Q: The target is a RelE/ParE family toxin of a type II toxin-antitoxin system, from the Bacteroidota/Chlorobiota group: MEYYQEAWDFLMRVDEKTRAKIADNITKASCTLDPKLLKKLTGEVWEFRTLYNSKQYRMLAFWDKRDKEQTLVIATHGFVKKVGKVPQKEIDKTTNIMKEYFNNKK

The starting binder is a nanobody: QVQLVESGGGLVQAGGSLRLSCAASGSISGILTIGWYRQAPGKQRELVAVIINRRFKGYADSVEGRSTISSDNAKNTVYLQLSSLKPEDTAVYYCNAVKSDGGGPDSLESYWGQGTQVTVSS

Co-folded model of the target and the binder:
């Protein structure tokens, strides 16, 4: 599991309980395939999901599966989701970061 | 059920260094995060540094490059090393731990120490 700087900045801006809940849910999602915690949005983009204090937190991510012995999960950024679907702009943001990541990593 | 005791504060000249200690005792199993916050007079409490899952370290922009958070798990103690201290670092520094206690949904407990005063003279 690796975090882009924006993903870290999001974690640093939330309060201590919210930070702990998001981190705990990410850890649990690595051990289970619970759609309440981790869900595929489209293509290569995934979301870590946390419901806490009536707010829906999202951490968007993609996978680097090029190492056959290790699959790496890369978190790109986080936000509080409003009612409805994850905005396309957030999905596009992760997609663009992912394209740059694979273009630069050989 | 978790007790946090800060120490290591004091008066220091600008440019100096301090190491703050946070000793944890009690029912410490299940701690998810341990961090340092500070509060200057008339200001809101702000995050300084945090350890997440005893592995991942994060720092506030105001102390990036001037601070190191670390732990000694044998002593159940978390440290904050502050260097290149500035007068604006003057504050009460608080240790925080957040624990999952296995209760109902969203059952998290947040614990705070009493604080240790850091005063940086110009």

Where do they meet?

A: Mainly on the target's helical surface, from Trp8 and Met12 through Glu16, Arg19 and Ala20 to Asp24 and Thr27, plus Tyr52 on a strand. All three nanobody CDR loops and some framework residues take part. Numbering is sequential along each chain, not an antibody scheme. Every structure and outcome here is a model's prediction, untested by experiment.

Q: The first variant swaps the nanobody's Ile31Phe, Phe56Asn and Ser100Arg. Of the old residues, only Phe56 in CDR2 has a steady contact, with target Trp8. What happens?

A: It is predicted to bind more tightly and becomes the running best. Asn56 lies against target Tyr3 and Trp8 and hydrogen-bonds to the Met1 backbone. Arg100 forms a salt bridge with target Asp24, despite nearby Lys28, while Phe31 makes no steady contact. The new polar links plausibly help, though no swap is isolated.

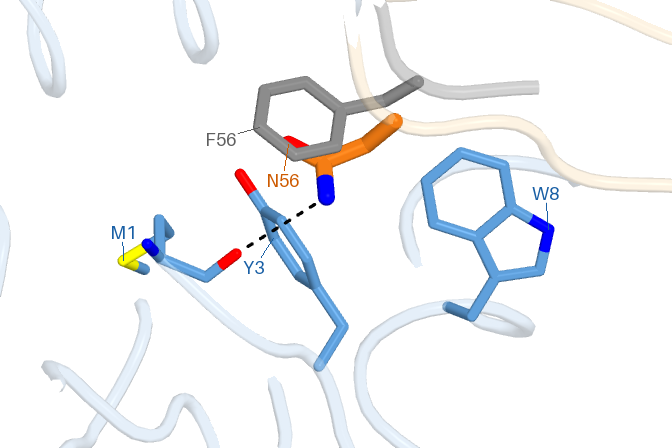
Phe56Asn beside target Met1, Tyr3 and Trp8, with the old side chain gray, the new one orange and target residues blue. These views use one predicted model apiece and draw its polar contacts as dashes; a bond that most other predictions lack is treated as absent in the text.

Q: What about Arg100Leu with Ser110Glu, in CDR3? Arg100 pairs with target Asp24, and Ser110 hydrogen-bonds to Glu16 and touches Lys17.

A: The modelled interface deteriorates. Leu100 touches Asp24 but cannot pair with its charge, and Glu110 trades a hydrogen bond for like charges side by side. Either could be costly.

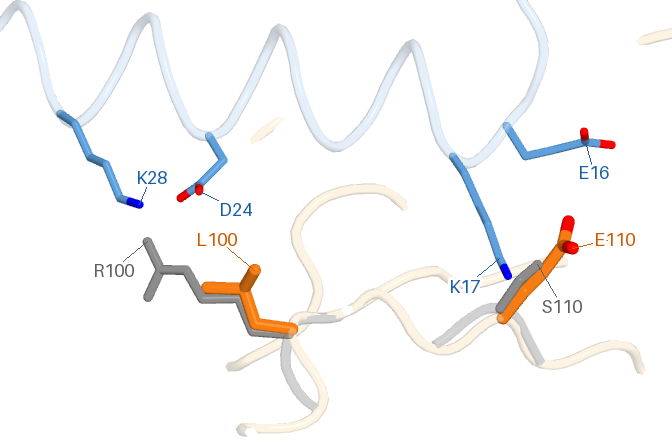
Ser110Glu and Arg100Leu with target Glu16, Lys17, Asp24 and Lys28.

Q: And Gly58Tyr with Asn96Arg? Gly58 in CDR2 grazes target Trp8 and Met12, while Asn96 in CDR3 rests on Glu16.

A: This is expected to be a much weaker binder, and no reliable pose emerges. Both side chains grow considerably, so crowding is possible, but there are no trustworthy contacts to check.

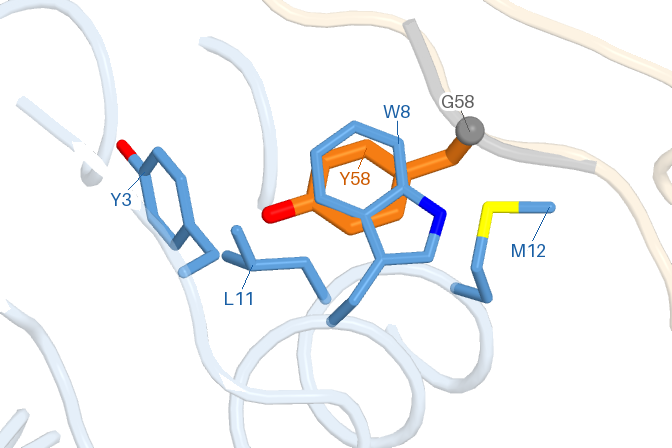
Gly58Tyr laid onto the earlier design's pose, near target Tyr3, Trp8, Leu11 and Met12.

Q: How do Thr33Leu, Arg55Gln and Tyr59Trp fare? Thr33 in CDR1 sits against target Arg19 and Ala20, Arg55 has no steady partner, and Tyr59 skims Trp8 and Met12.

A: The variant is predicted to bind more weakly. Leu33 keeps the same partners, and neither Gln55 nor Trp59 engages steadily. The nanobody's Val50, Ile52 and Asn53 lose contact with target Arg19, Tyr3 and Ala23 respectively, which suggests CDR2 shifts.

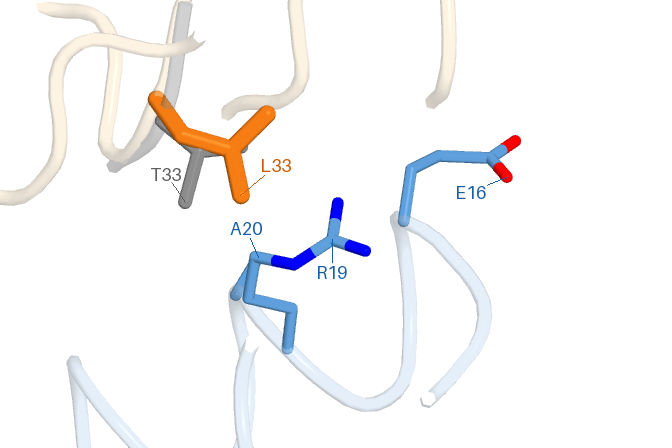
Thr33Leu with target Glu16, Arg19 and Ala20.

Q: Take Thr33Glu, Asn53Trp and Gly58Phe. Thr33 meets target Arg19 and Ala20, Asn53 touches Ala23 and hydrogen-bonds to Thr27, and Gly58 brushes Trp8 and Met12.

A: The modelled interface deteriorates sharply, although the new contacts look attractive. Glu33 forms a salt bridge with Arg19, Trp53 hydrogen-bonds to Thr27 and the Ala23 backbone, and Phe58 leans on Trp8 and Met12. However, nanobody Asn56 loses its bond to target Met1, so the added bulk may displace CDR2.

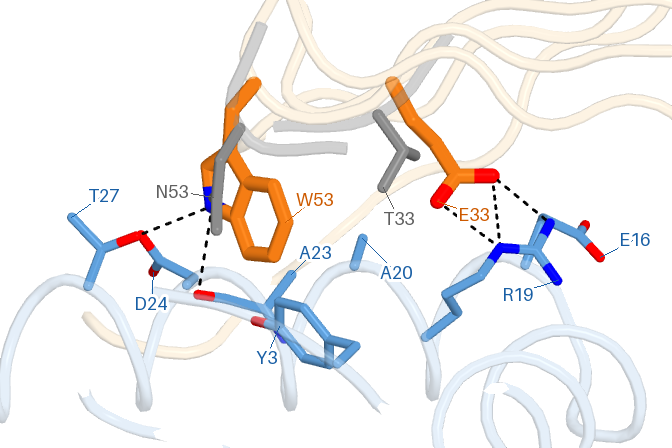
Asn53Trp and Thr33Glu with target Arg19, Ala20, Ala23 and Thr27.

Q: What of Thr33Val with Val98Lys? Thr33 touches target Arg19 and Ala20, and Val98 in CDR3 touches Glu16 and Ala20.

A: Binding is predicted to be far weaker, and the placement is uncertain. Valine removes threonine's hydroxyl, and lysine puts a long, charged chain in a compact residue's place. Either might fit poorly, but the cause is unresolved.

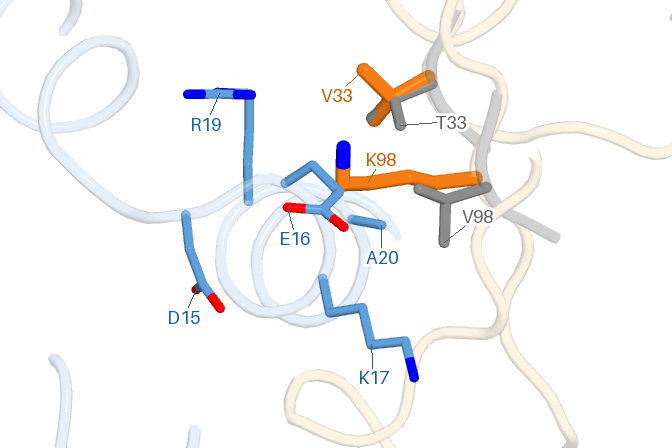
Val98Lys and Thr33Val laid onto the earlier design's pose, near target Glu16, Lys17, Arg19 and Ala20.

Q: And Asn96Lys with Arg100His, where the old residues meet target Glu16 and Asp24 respectively?

A: A much weaker binder is expected, with no dependable pose. Histidine is shorter than arginine and mostly neutral, so it probably forfeits the salt bridge. Lysine might complement Glu16 in charge yet lack room.

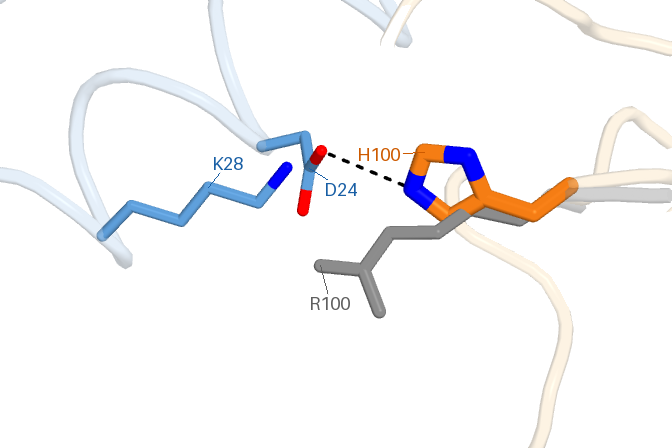
Arg100His with target Asp24 and Lys28.

Q: Suppose Asn56Phe comes with Gly58Met. Asn56 bonds to the target's Met1 backbone and touches Tyr3 and Trp8; Gly58 only grazes Trp8 and Met12.

A: The modelled interface deteriorates. Met58 reaches target Trp8, Leu11 and Met12, but Phe56 merely rests on Met1, and its side chain cannot hydrogen-bond. Nanobody Thr33 and Val50 also leave target Arg19. The extra hydrophobic contact apparently does not repay these losses.

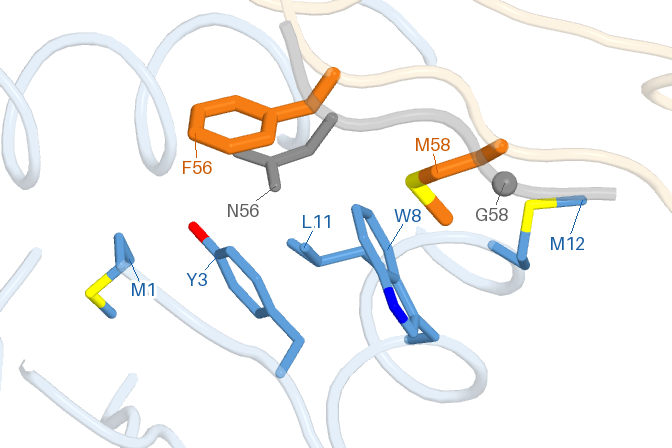
Asn56Phe and Gly58Met with target Met1, Tyr3, Trp8, Leu11 and Met12.

Q: How about Val50Tyr with Asn96His? Val50 in CDR2 lies against target Trp8 and Arg19, and Asn96 against Glu16.

A: This pair is predicted to bind much more weakly. Tyr50 adds target Met12 and His96 still touches Glu16, but nanobody Ser110 loses its hold on Glu16, hydrogen bond included. The rings may disturb their neighbours' fit.

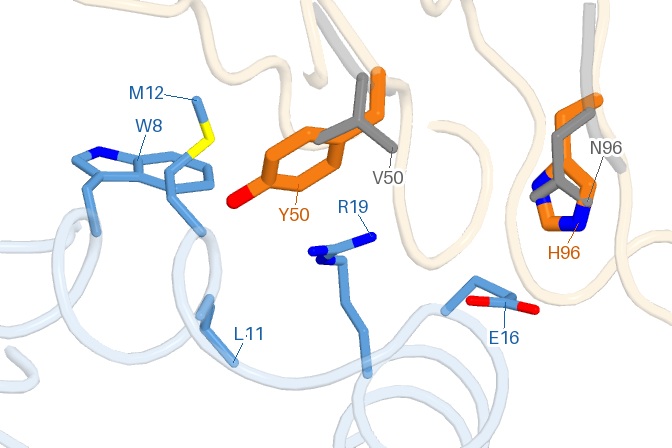
Val50Tyr and Asn96His with target Trp8, Met12, Glu16 and Arg19.

Q: What do Lys57Thr and Asp101Gly do? Lys57 in CDR2 just brushes target Trp8, and Asp101 in CDR3 has no steady partner.

A: The modelled interface improves, and both swaps join the running best. Thr57 still only brushes Trp8 and Gly101 makes no steady contact, so contacts do not explain the gain. Loop shape or flexibility may matter.

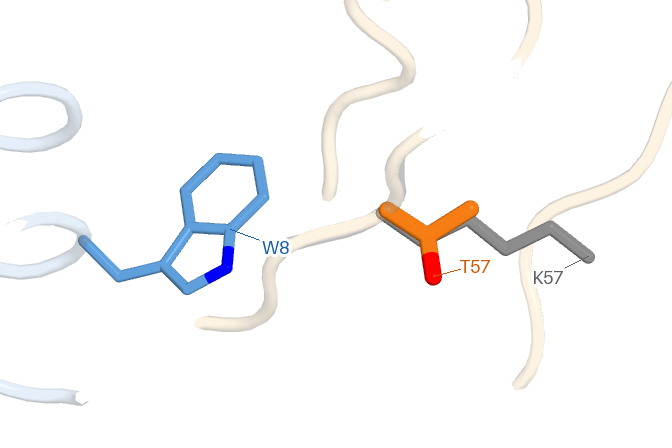
Lys57Thr beside target Trp8.

Q: And Gly30Ser in CDR1 with Ser107Asp in CDR3, where neither old residue steadily touches the target?

A: Predicted binding is essentially unchanged, so the running best stays. Neither new residue engages the target, though the backbone of nanobody Leu108 gains a hydrogen bond to target Lys17.

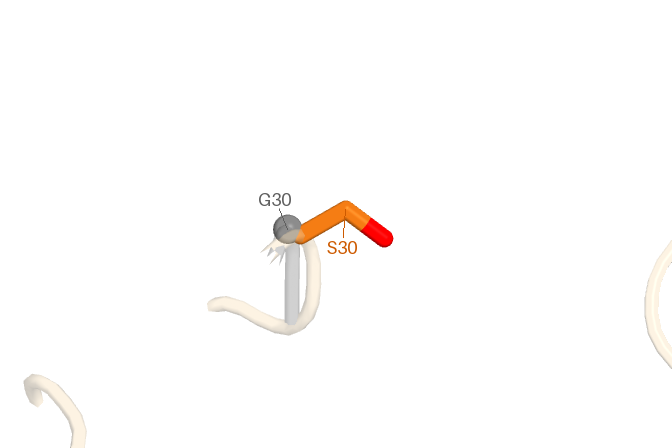
Gly30Ser, with no target residue close enough to draw.

Q: What if Ser107Asp comes with Ile34Val in CDR1? Ile34 also lacks a steady contact.

A: This is expected to be a stronger binder, and it becomes the running best. Neither new side chain engages the target. The Leu108 bond to target Lys17 reappears, probably encouraged by Asp107, while nanobody Val50 leaves target Arg19. Since that bond brought no net gain before, Val34 may help indirectly, through the nanobody's internal packing.

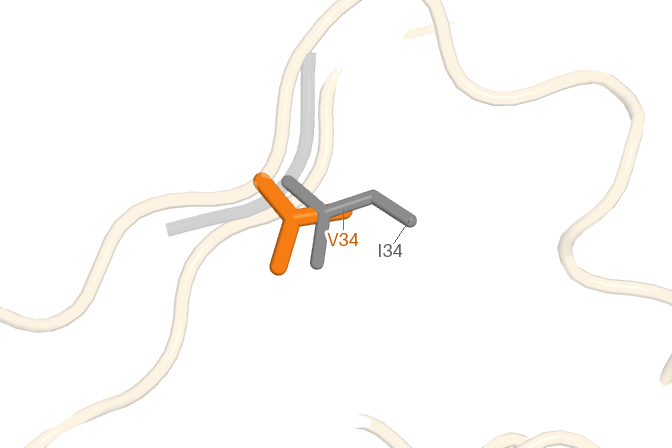
Ile34Val, with no target residue near enough to show.

Q: Consider Leu32Thr, Gly58Lys and Arg100Ser. Leu32 in CDR1 covers target Ala20 and Asp24, Gly58 skims Trp8 and Met12, and Arg100 pairs with Asp24.

A: The variant is predicted to bind more weakly. Thr32 adds target Ala23, and Lys58 hydrogen-bonds to Gln5 while lying on Trp8 and Met12. But Ser100 hardly reaches Asp24, and nanobody Val50 leaves target Trp8. The lost salt bridge is a likely contributor.

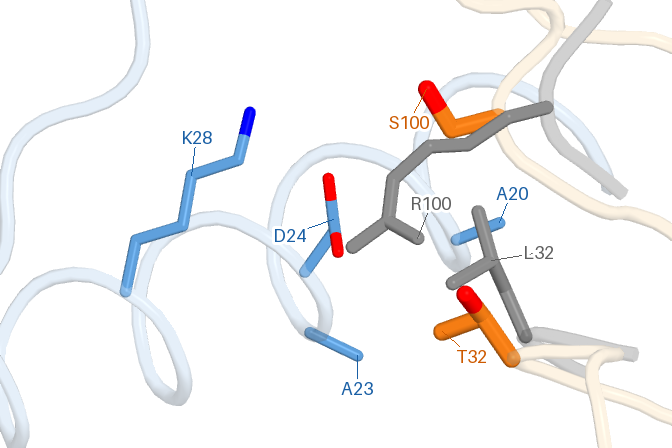
Leu32Thr and Arg100Ser with target Ala20, Ala23, Asp24 and Lys28.

Q: And Leu32Tyr with Val50Trp? Leu32 touches target Ala20 and Asp24, and Val50 touches Trp8.

A: The modelled interface deteriorates badly. Tyr32 keeps the same partners and Trp50 adds target Arg19, but nanobody Ile52 loses target Tyr3 and Trp8. The larger rings may push it out of place.

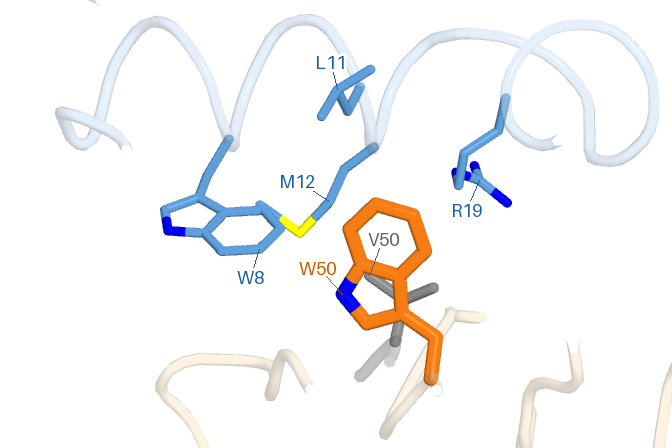
Val50Trp with target Trp8, Leu11, Met12 and Arg19.

Q: What about Val50Glu with Leu108Ile? Val50 rests on target Trp8, while Leu108 contacts Lys17, Lys21 and Tyr52 and bonds to Lys17 through its backbone.

A: It is expected to be a far weaker binder. Glu50 forms a salt bridge with target Arg19 but gives up Trp8, and Ile108 keeps the packing without the backbone bond. A partly buried charge may cost more than its pairing returns.

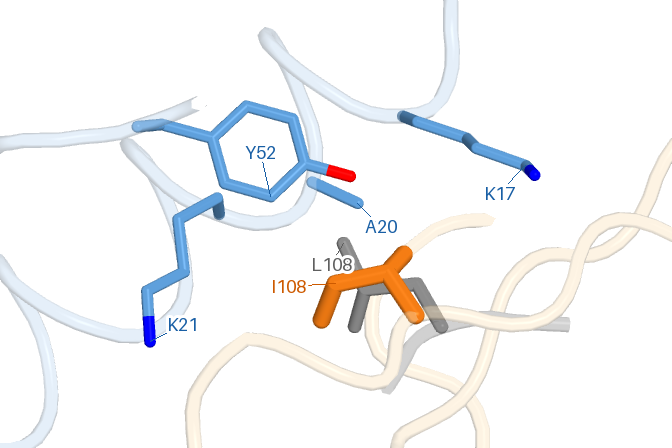
Leu108Ile with target Lys17, Ala20, Lys21 and Tyr52.

Q: How do Thr57Val, Tyr59Trp and Ser110Leu do? Thr57 grazes target Trp8, Tyr59 grazes Gln5 and Met12, and Ser110 hydrogen-bonds to Glu16 and touches Lys17.

A: Weaker binding is predicted. Val57 and Trp59 stay peripheral, while Leu110 touches both partners without the hydrogen bond. Nanobody Tyr37 bonds to target Glu16 instead, and Asn96 loses contact with it. Losing serine's hydroxyl plausibly hurts.

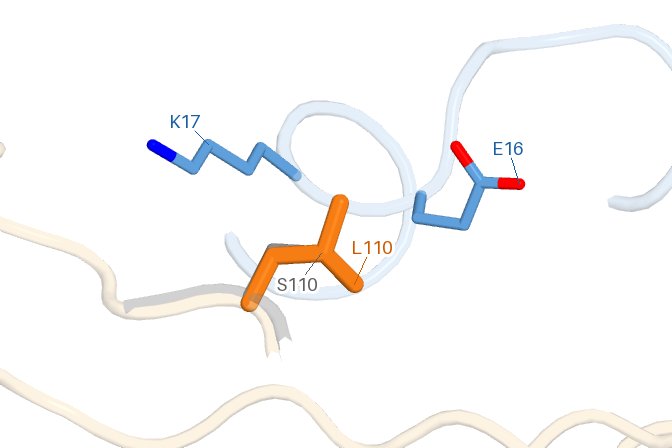
Ser110Leu with target Glu16 and Lys17.

Q: And Ile52Asp with Gly58Ser? Ile52 in CDR2 nestles among target Tyr3, Trp8, Arg19 and Ala23, and Gly58 brushes Trp8 and Met12.

A: The pair is predicted to bind far more weakly, with no convincing pose. A charge in that largely hydrophobic spot is a likely culprit, though Ser58 may contribute.

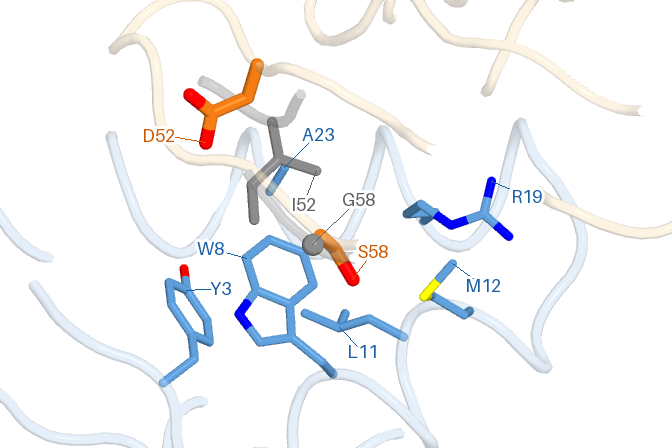
Ile52Asp and Gly58Ser laid onto the earlier design's pose, near target Tyr3, Trp8, Met12, Arg19 and Ala23.

Q: Which design is best overall?

A: The one carrying Ile31Phe, Ile34Val, Phe56Asn, Lys57Thr, Ser100Arg, Asp101Gly and Ser107Asp. It is predicted to bind much more tightly than the start, with a confidently modelled interface. Its sequence is: QVQLVESGGGLVQAGGSLRLSCAASGSISGFLTVGWYRQAPGKQRELVAVIINRRNTGYADSVEGRSTISSDNAKNTVYLQLSSLKPEDTAVYYCNAVKRGGGGPDDLESYWGQGTQVTVSS

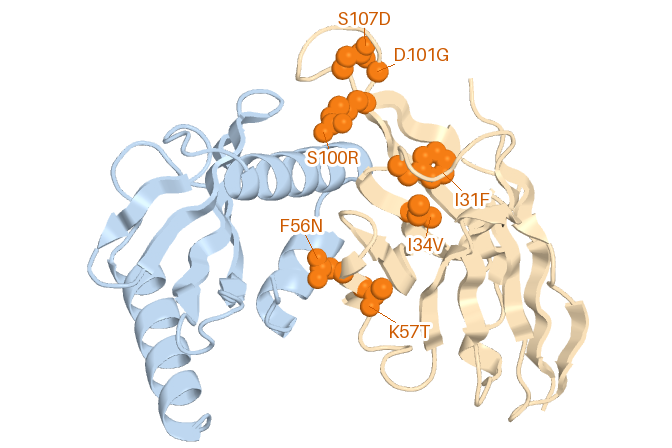
The whole final complex, with the target pale blue, the binder pale orange and side chains that differ from the start as orange spheres.

Q: So what does this target want from a binder?

A: The predictions favor compact hydrophobic residues along its helical surface: nanobody Val50 and Ile52 at target Trp8, Leu32 and Val98 with the small polar Thr33 around target Ala20, and Leu108 against target Lys17, Lys21 and Tyr52.

Around these, they favor matched polar partners. Nanobody Asn56 pairs with the target's Met1 backbone, Asn53 with Thr27, Tyr37 with Arg19, Arg100 with Asp24, and Asp106 with Lys21. Small, neutral Asn96 and Ser110 suit target Glu16.

They disfavor variants that enlarge binder positions 33, 50 or 96, replace Gly58 or Arg100, remove the Ser110 hydroxyl, or put acids at 33, 50 or 52, even when a salt bridge results. Because swaps come in groups, these are patterns rather than verdicts on single residues. Extra contacts often come at the expense of existing ones, while modest changes outside the direct interface can improve the modelled fit.